Side-chain swaps in a minibinder against a Myxococcus Knr4/Smi1-like protein

A phenylalanine at the very end of the target chain marked this site, offering an aromatic ring alongside several strands and loops rich in acidic residues. The target was a Knr4/Smi1-like domain-containing protein from Myxococcus, and the binder was a helical design of 65 residues. All structures and binding effects were computed, not measured, with a model scoring each interface.

Target sequence: MAKSRKSQTPAVEAFGNTWSDCAPALSGDLQSTESALGMKIPKELAKVFQVCAGGRPARNFYESRAHNIEVSVGYIFPLQKQGRRDDLATTYQRIRKHQPTFPEGLLPFAYDNGHANLLGVKVRTGEVVYWLHDDADEPLRLVASDLQAFLSGLTQSPF

Starting binder: SEYETLLKKLREMHKNAMTVEDPQAVIAQLRVMSKAIRKSPSFIIKERMKLLYIANKTYMKLAAR

Co-folded model of the target and the binder:
């Protein structure tokens, strides 16, 4: 078998999906992350981190014709370092350092597939947005009205 | 086809990402290509997602240099 990664962590069934490689956040991880970010994690997003932080969804594709959006989710940020993957706080500090135009009040929660773009929650509105590293003219794309709509809208990859 | 032409080019850029002389020039090229791919009516979803996936993986290799 050519599988390069040992998958000993049980899959997590949550939010209508199956999540692999989860490292669920502890209460201390949430508090440390909030302190490092200078932002409160919305209640709905905290539940996601406590259940499937680090997780890769089996149903990873989101499409909305209304918003003209096609997104393939990579993984939910872990709140503690997980192998080679940096935690959310470390990732956020790197974003702020290298992308000074990254929006205020946007809390990133996942990489897309390919790990170049981000999914985030606008903390003021609860909207889920997609941040494009490579489109300075229109870097933010509305994805879903809230996190529940986003999570319940994930489908099997079309490819 | 346009899809097959772009796919071949993106795969070549990905293959050469760690050895190109000017990574920033290739990153700039990828930005232009990705924007055009997202806006083009020429691709079905599967094609667009494949092209963008390769573009993003190539960007990540270049940015790590």

The binder's second helix faced target residues Leu132, Asp134, Asp135 and Asp137. Its third helix ran from the target's Phe61, Glu70 and terminal Phe159 to the loop around Gly114. Throughout, residues cited up to number 60 are the binder's, and higher numbers are the target's.

Round 1. The swap p.Met60Val was superior to the start by the score and became the current lead. Late in helix 3, methionine had rested against target His115 and Ala116, whereas valine kept only Ala116. Binder Asn56 gained a hydrogen bond to His133, so the shorter side chain may have let the helix settle differently.

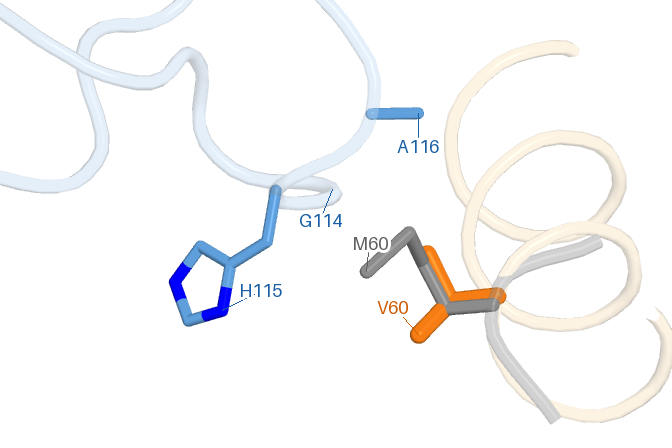
The p.Met60Val swap, with the old side chain gray, the new one orange, and target Gly114, His115 and Ala116 blue. Here and below, any dashes link polar atoms that lie close in one sampled model; the text counts only contacts that most of the models share.

Round 2. With p.Asn56Thr, the design was far inferior by the score. In helix 3, threonine touched target Gly114 and Ala116 but lacked asparagine's hydrogen bond to His133. Ala116 also exchanged binder Val60 for Tyr59. Threonine branches next to the backbone, which perhaps fitted this spot poorly.

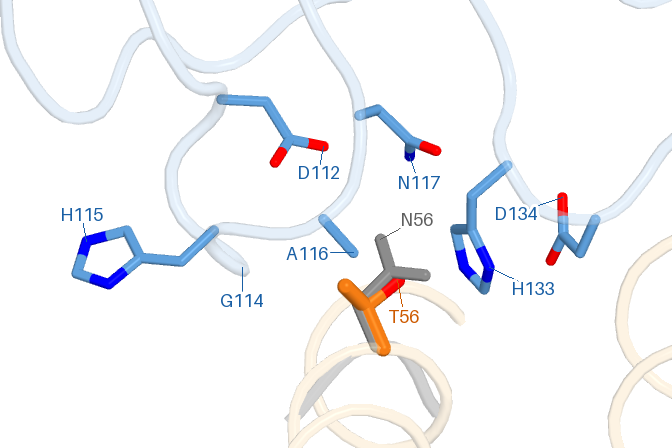
The p.Asn56Thr swap among target Gly114, Ala116 and His133.

Round 3. In helix 2, p.Arg31Ala proved far superior by the score and was carried forward. Arginine had lain against target Asp134, which alanine scarcely reached. Binder Asn56 traded its His133 bond for hydrogen bonds to Asp112 and the Asn113 backbone, while Met49 left Ser72. The benefit may therefore have been indirect.

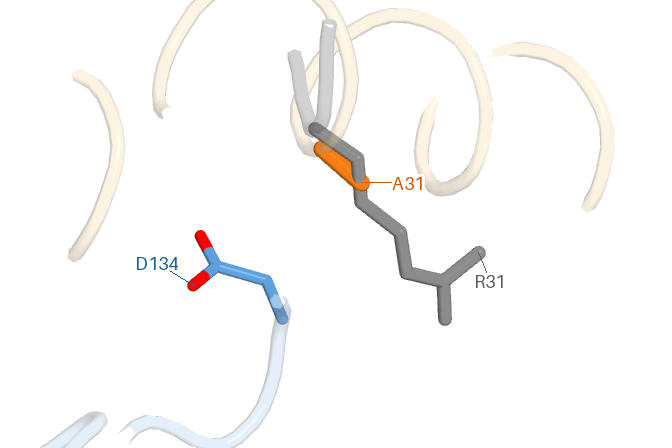
The p.Arg31Ala swap beside target Asp134.

Round 4. The score rated p.Arg38Trp inferior to the current lead. This helix 2 arginine had touched target Leu132 and formed a salt bridge with Asp134. Tryptophan kept Leu132 and added Ile69 and Tyr130, but that apparently failed to repay the lost charge pair and the loosening at Phe61 and Asp112.

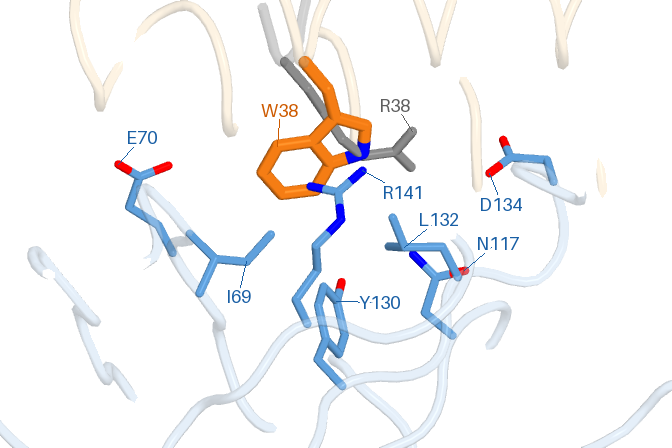
The p.Arg38Trp swap with target Ile69, Tyr130, Leu132 and Asp134.

Round 5. Next came p.Ala31Pro, far inferior by the score. Proline sat closer to target Asp134 than alanine had, but binder Asn56 lost both hydrogen bonds. Proline has no backbone amide hydrogen to donate, and it probably disturbed helix 2.

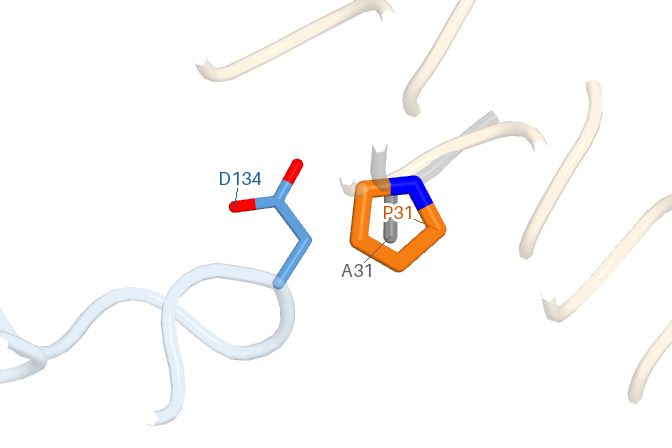
The p.Ala31Pro swap next to target Asp134.

Round 6. The pair p.Phe43Leu + p.Lys50Glu was superior by the score, and both joined the current lead. Loop position 43 made no lasting target contact before or after. In helix 3, Glu50 reached target Phe159, which lysine had not, while binder Lys57 eased away from Gly114. The new contact may have helped, but neither swap was tested alone.

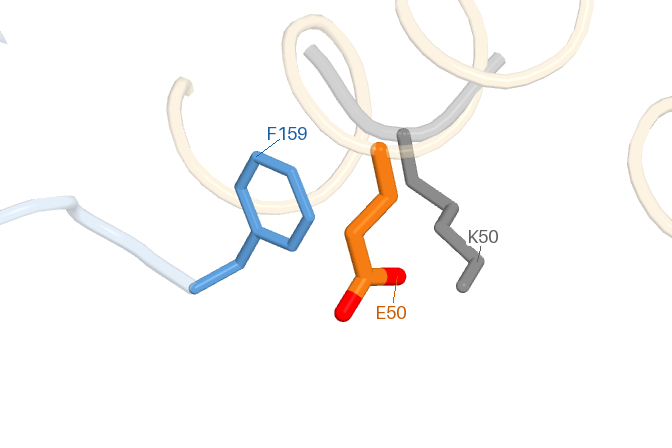
The p.Lys50Glu swap beside target Phe159.

Round 7. Together, p.Tyr53His + p.Lys57Leu came out far inferior by the score. In helix 3, Tyr53 had spanned target Asn113, Gly114 and Phe159, and histidine retained only Asn113. Position 57 merely grazed Gly114 either way. The smaller ring was the likelier cause, though the pairing left that open.

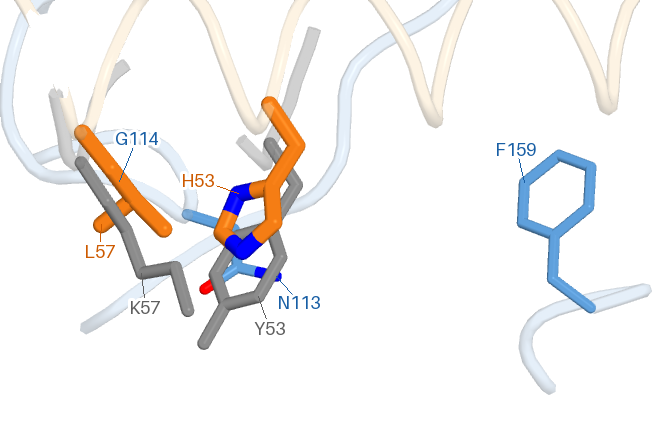
The p.Tyr53His + p.Lys57Leu swaps near target Asn113, Gly114 and Phe159.

Round 8. By the score, p.Ile45Ala + p.Lys57Gly was far inferior. Early in helix 3, Ile45 had nestled against target Phe61 and Pro158, while alanine only brushed Glu70 and Phe159. Gly57 held no contact, and binder Lys46, Met49 and Glu50 each lost a contact with the target's tail. Reduced nonpolar packing and a more flexible helix could both have contributed.

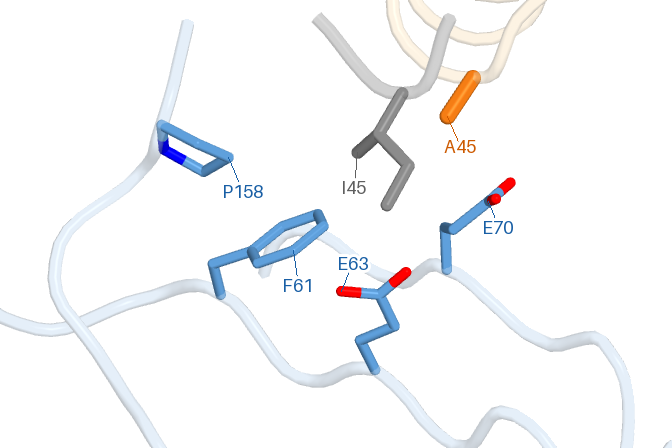
The p.Ile45Ala swap with target Phe61, Glu70 and Pro158.

Round 9. On its own, p.Tyr53Arg gave a design far inferior by the score. Arginine hardly met target Asn113 and Gly114 and missed Phe159, all former partners of the tyrosine. Binder Ile45 and Lys46 also slipped off Pro158. A broad aromatic ring seemed to suit this surface better than a flexible, charged chain.

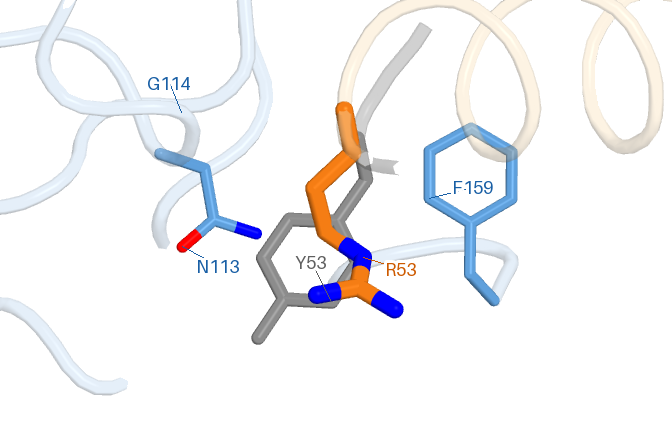
The p.Tyr53Arg swap facing target Asn113, Gly114 and Phe159.

Round 10. The swap p.Ala31Lys was about level by the score, so alanine stayed. Lysine restored contact with target Asp134, without a salt bridge, and binder Met49 picked up Val71. Since lysine was tolerated, positive charge alone could not explain arginine's earlier showing here.

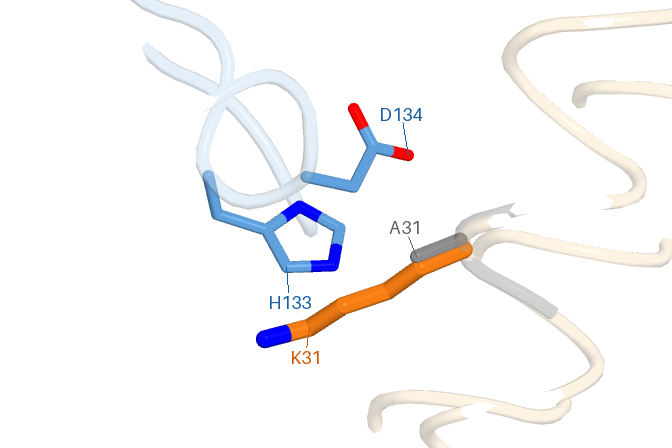
The p.Ala31Lys swap near target His133 and Asp134.

Round 11. The variant p.Tyr59Glu ranked far inferior by the score. Late in helix 3, tyrosine had leaned on target Ala116 and His133. Glutamate hydrogen-bonded to His133 instead, and distant contacts with Phe61 and Pro158 thinned. Another negative charge was plausibly unwelcome beside the target's acidic loop.

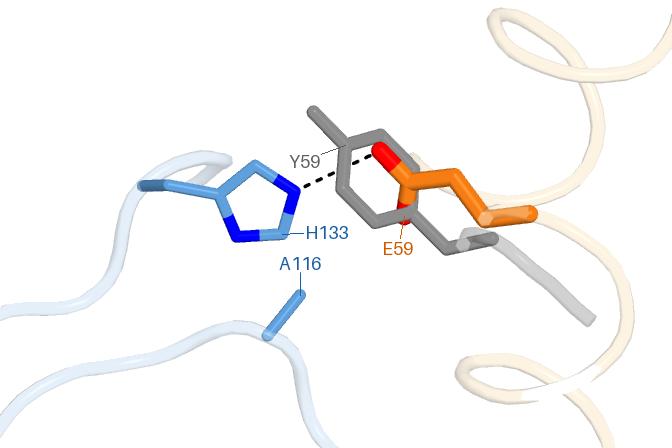
The p.Tyr59Glu swap with target Ala116 and His133.

Round 12. After p.Arg38Gln, the design was far inferior by the score. Neutral glutamine lost the salt bridge to target Asp134 and only skimmed Leu132 and Arg141. Binder Ser34 gained a hydrogen bond to Asp134, but Ile45 left Phe61 and Pro158. Tryptophan had at least supplied packing, which may explain its milder penalty.

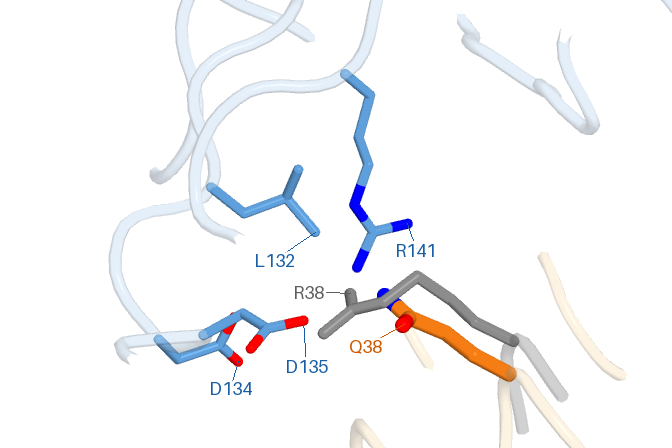
The p.Arg38Gln swap among target Leu132, Asp134 and Arg141.

Round 13. The combination p.Met49His + p.Tyr59His was far inferior by the score. In helix 3, Met49 had touched target Phe61, Glu70, Pro158 and Phe159. Histidine gave up Pro158 and added hydrogen bonds to Glu70 and Ser72, while His59 kept His133 but lost Ala116. The polar bonds apparently did not replace the lost packing, although the blame could not be divided.

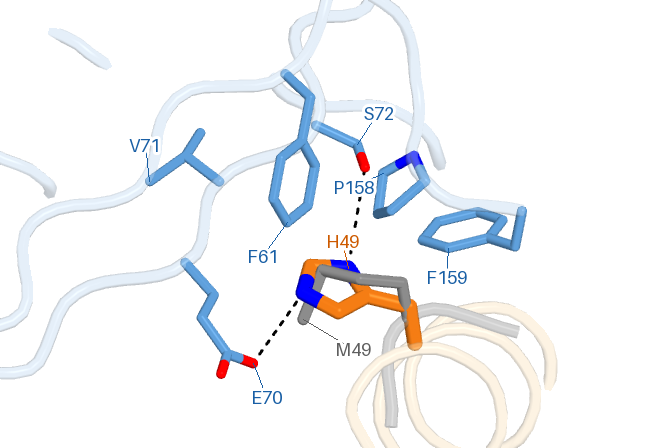
The p.Met49His swap with target Phe61, Glu70, Ser72, Pro158 and Phe159.

Round 14. The score barely moved for p.Tyr59Val, and the current lead stood. Valine maintained the contact with target His133 while giving up Ala116. Set against the glutamate result, this suggested that a modest nonpolar side chain was enough here.

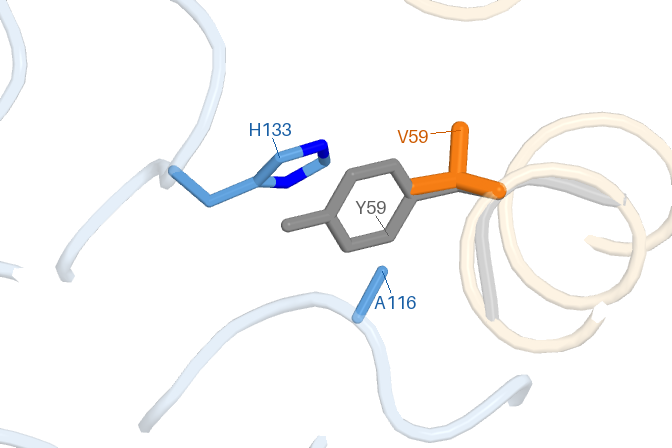
The p.Tyr59Val swap beside target Ala116 and His133.

Round 15. With p.Asn56Tyr, the design was comparable by the score and was not adopted. Tyrosine surrendered the hydrogen bonds to target Asp112 and Asn113, kept Gly114 and Ala116, and reached His133. The ring's extra packing may have offset the missing bonds.

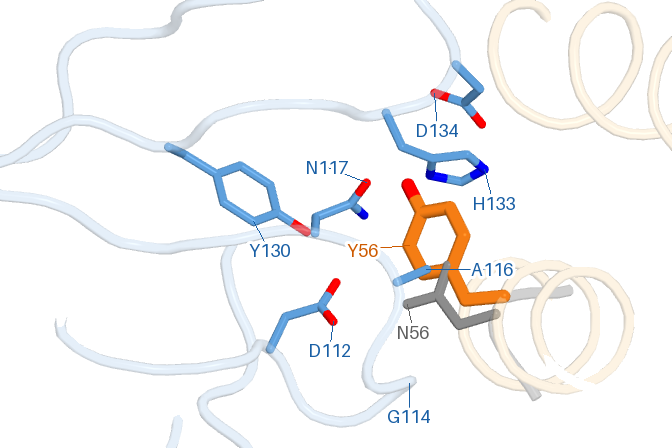
The p.Asn56Tyr swap among target Asp112, Gly114, Ala116 and His133.

Round 16. The swap p.Asn56Lys roughly tied by the score, leaving asparagine in place. Lysine formed a salt bridge with target Asp112 and preserved the Asn113 backbone bond and its local packing. Any gain was perhaps cancelled as binder Lys46 and Met49 left Pro158 and Tyr59 left Ala116.

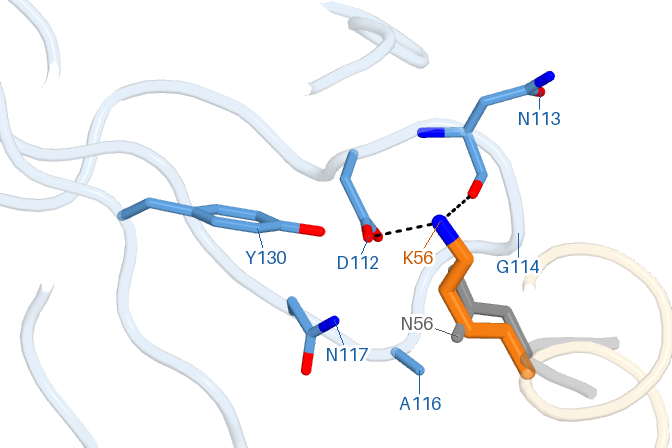
The p.Asn56Lys swap near target Asp112, Asn113, Gly114 and Ala116.

Round 17. Back in helix 2, p.Ala31Tyr was inferior by the score. Where alanine had made little contact, tyrosine pressed against target Asp134 and Asp135 and hydrogen-bonded to the Ala136 backbone. Binder Tyr59 lost Ala116, but the contacts did not clearly explain the decline.

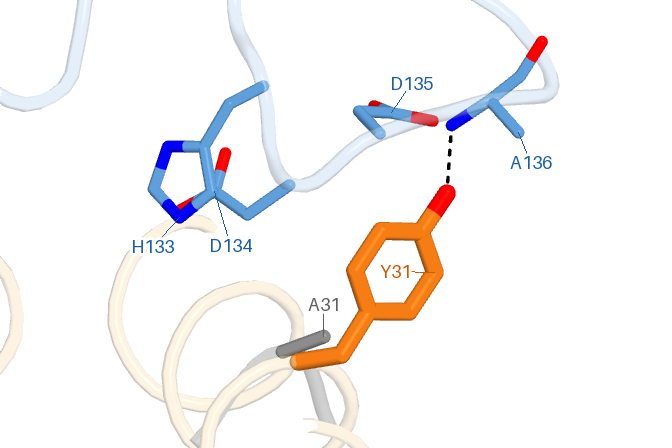
The p.Ala31Tyr swap with target Asp134, Asp135 and Ala136.

Round 18. The score judged p.Arg48Gln inferior. From helix 3, arginine had formed a salt bridge with target Glu70, whereas glutamine found no regular partner. Nearby packing on Phe61 and Pro158 also receded. Gains elsewhere, including a bridge from binder Arg38 to Asp135, seemingly fell short of compensating.

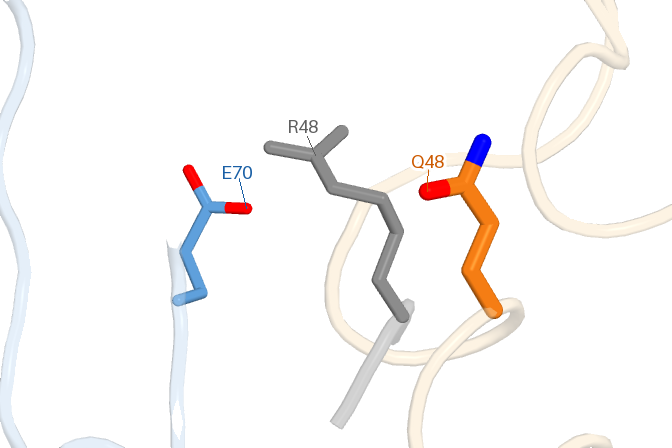
The p.Arg48Gln swap opposite target Glu70.

Round 19. The pair p.Ile45Val + p.Asn56Asp was about even by the score and was not kept. Valine held isoleucine's target partners, Phe61 and Pro158, and added Glu70. Aspartate stayed against Gly114 and Ala116 and now hydrogen-bonded to Asn117, but sat near the like charges of Asp112 and Asp134. Opposing effects may have balanced out.

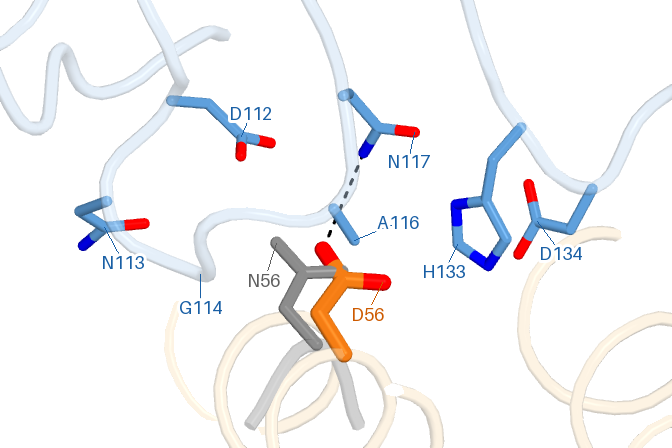
The p.Asn56Asp swap among target Asp112, Asn117 and Asp134.

The best design overall came from round 6 and carried p.Arg31Ala + p.Phe43Leu + p.Lys50Glu + p.Met60Val. It was far superior to the start by the score, and its interface was predicted with confidence.

Final binder: SEYETLLKKLREMHKNAMTVEDPQAVIAQLAVMSKAIRKSPSLIIKERMELLYIANKTYVKLAAR

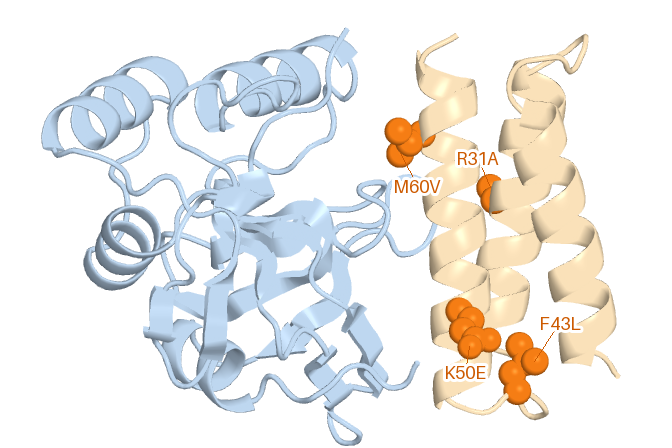
The whole final complex, with the target pale blue, the binder pale orange, and side chains that differ from the start as orange spheres.

What did this target want from a binder? The predictions favored nonpolar side chains at binder positions 45 and 49 against target Phe61, Pro158 and Phe159, although both positions were varied only in paired swaps. They also favored tyrosine at 53, linking Phe159 to the Asn113 loop, and arginines at 38 and 48, paired with Asp134 and Glu70. Valine was preferred to methionine at 60, and Leu43 with Glu50 was favored as a pair.

Other binder positions allowed more choice: alanine or lysine at 31, tyrosine or valine at 59, and asparagine, tyrosine or lysine at 56. Predicted binding suffered with arginine, proline or tyrosine at 31, threonine at 56 and glutamate at 59. It also fell whenever Tyr53, Arg38 or Arg48 was replaced, even when new contacts appeared in exchange.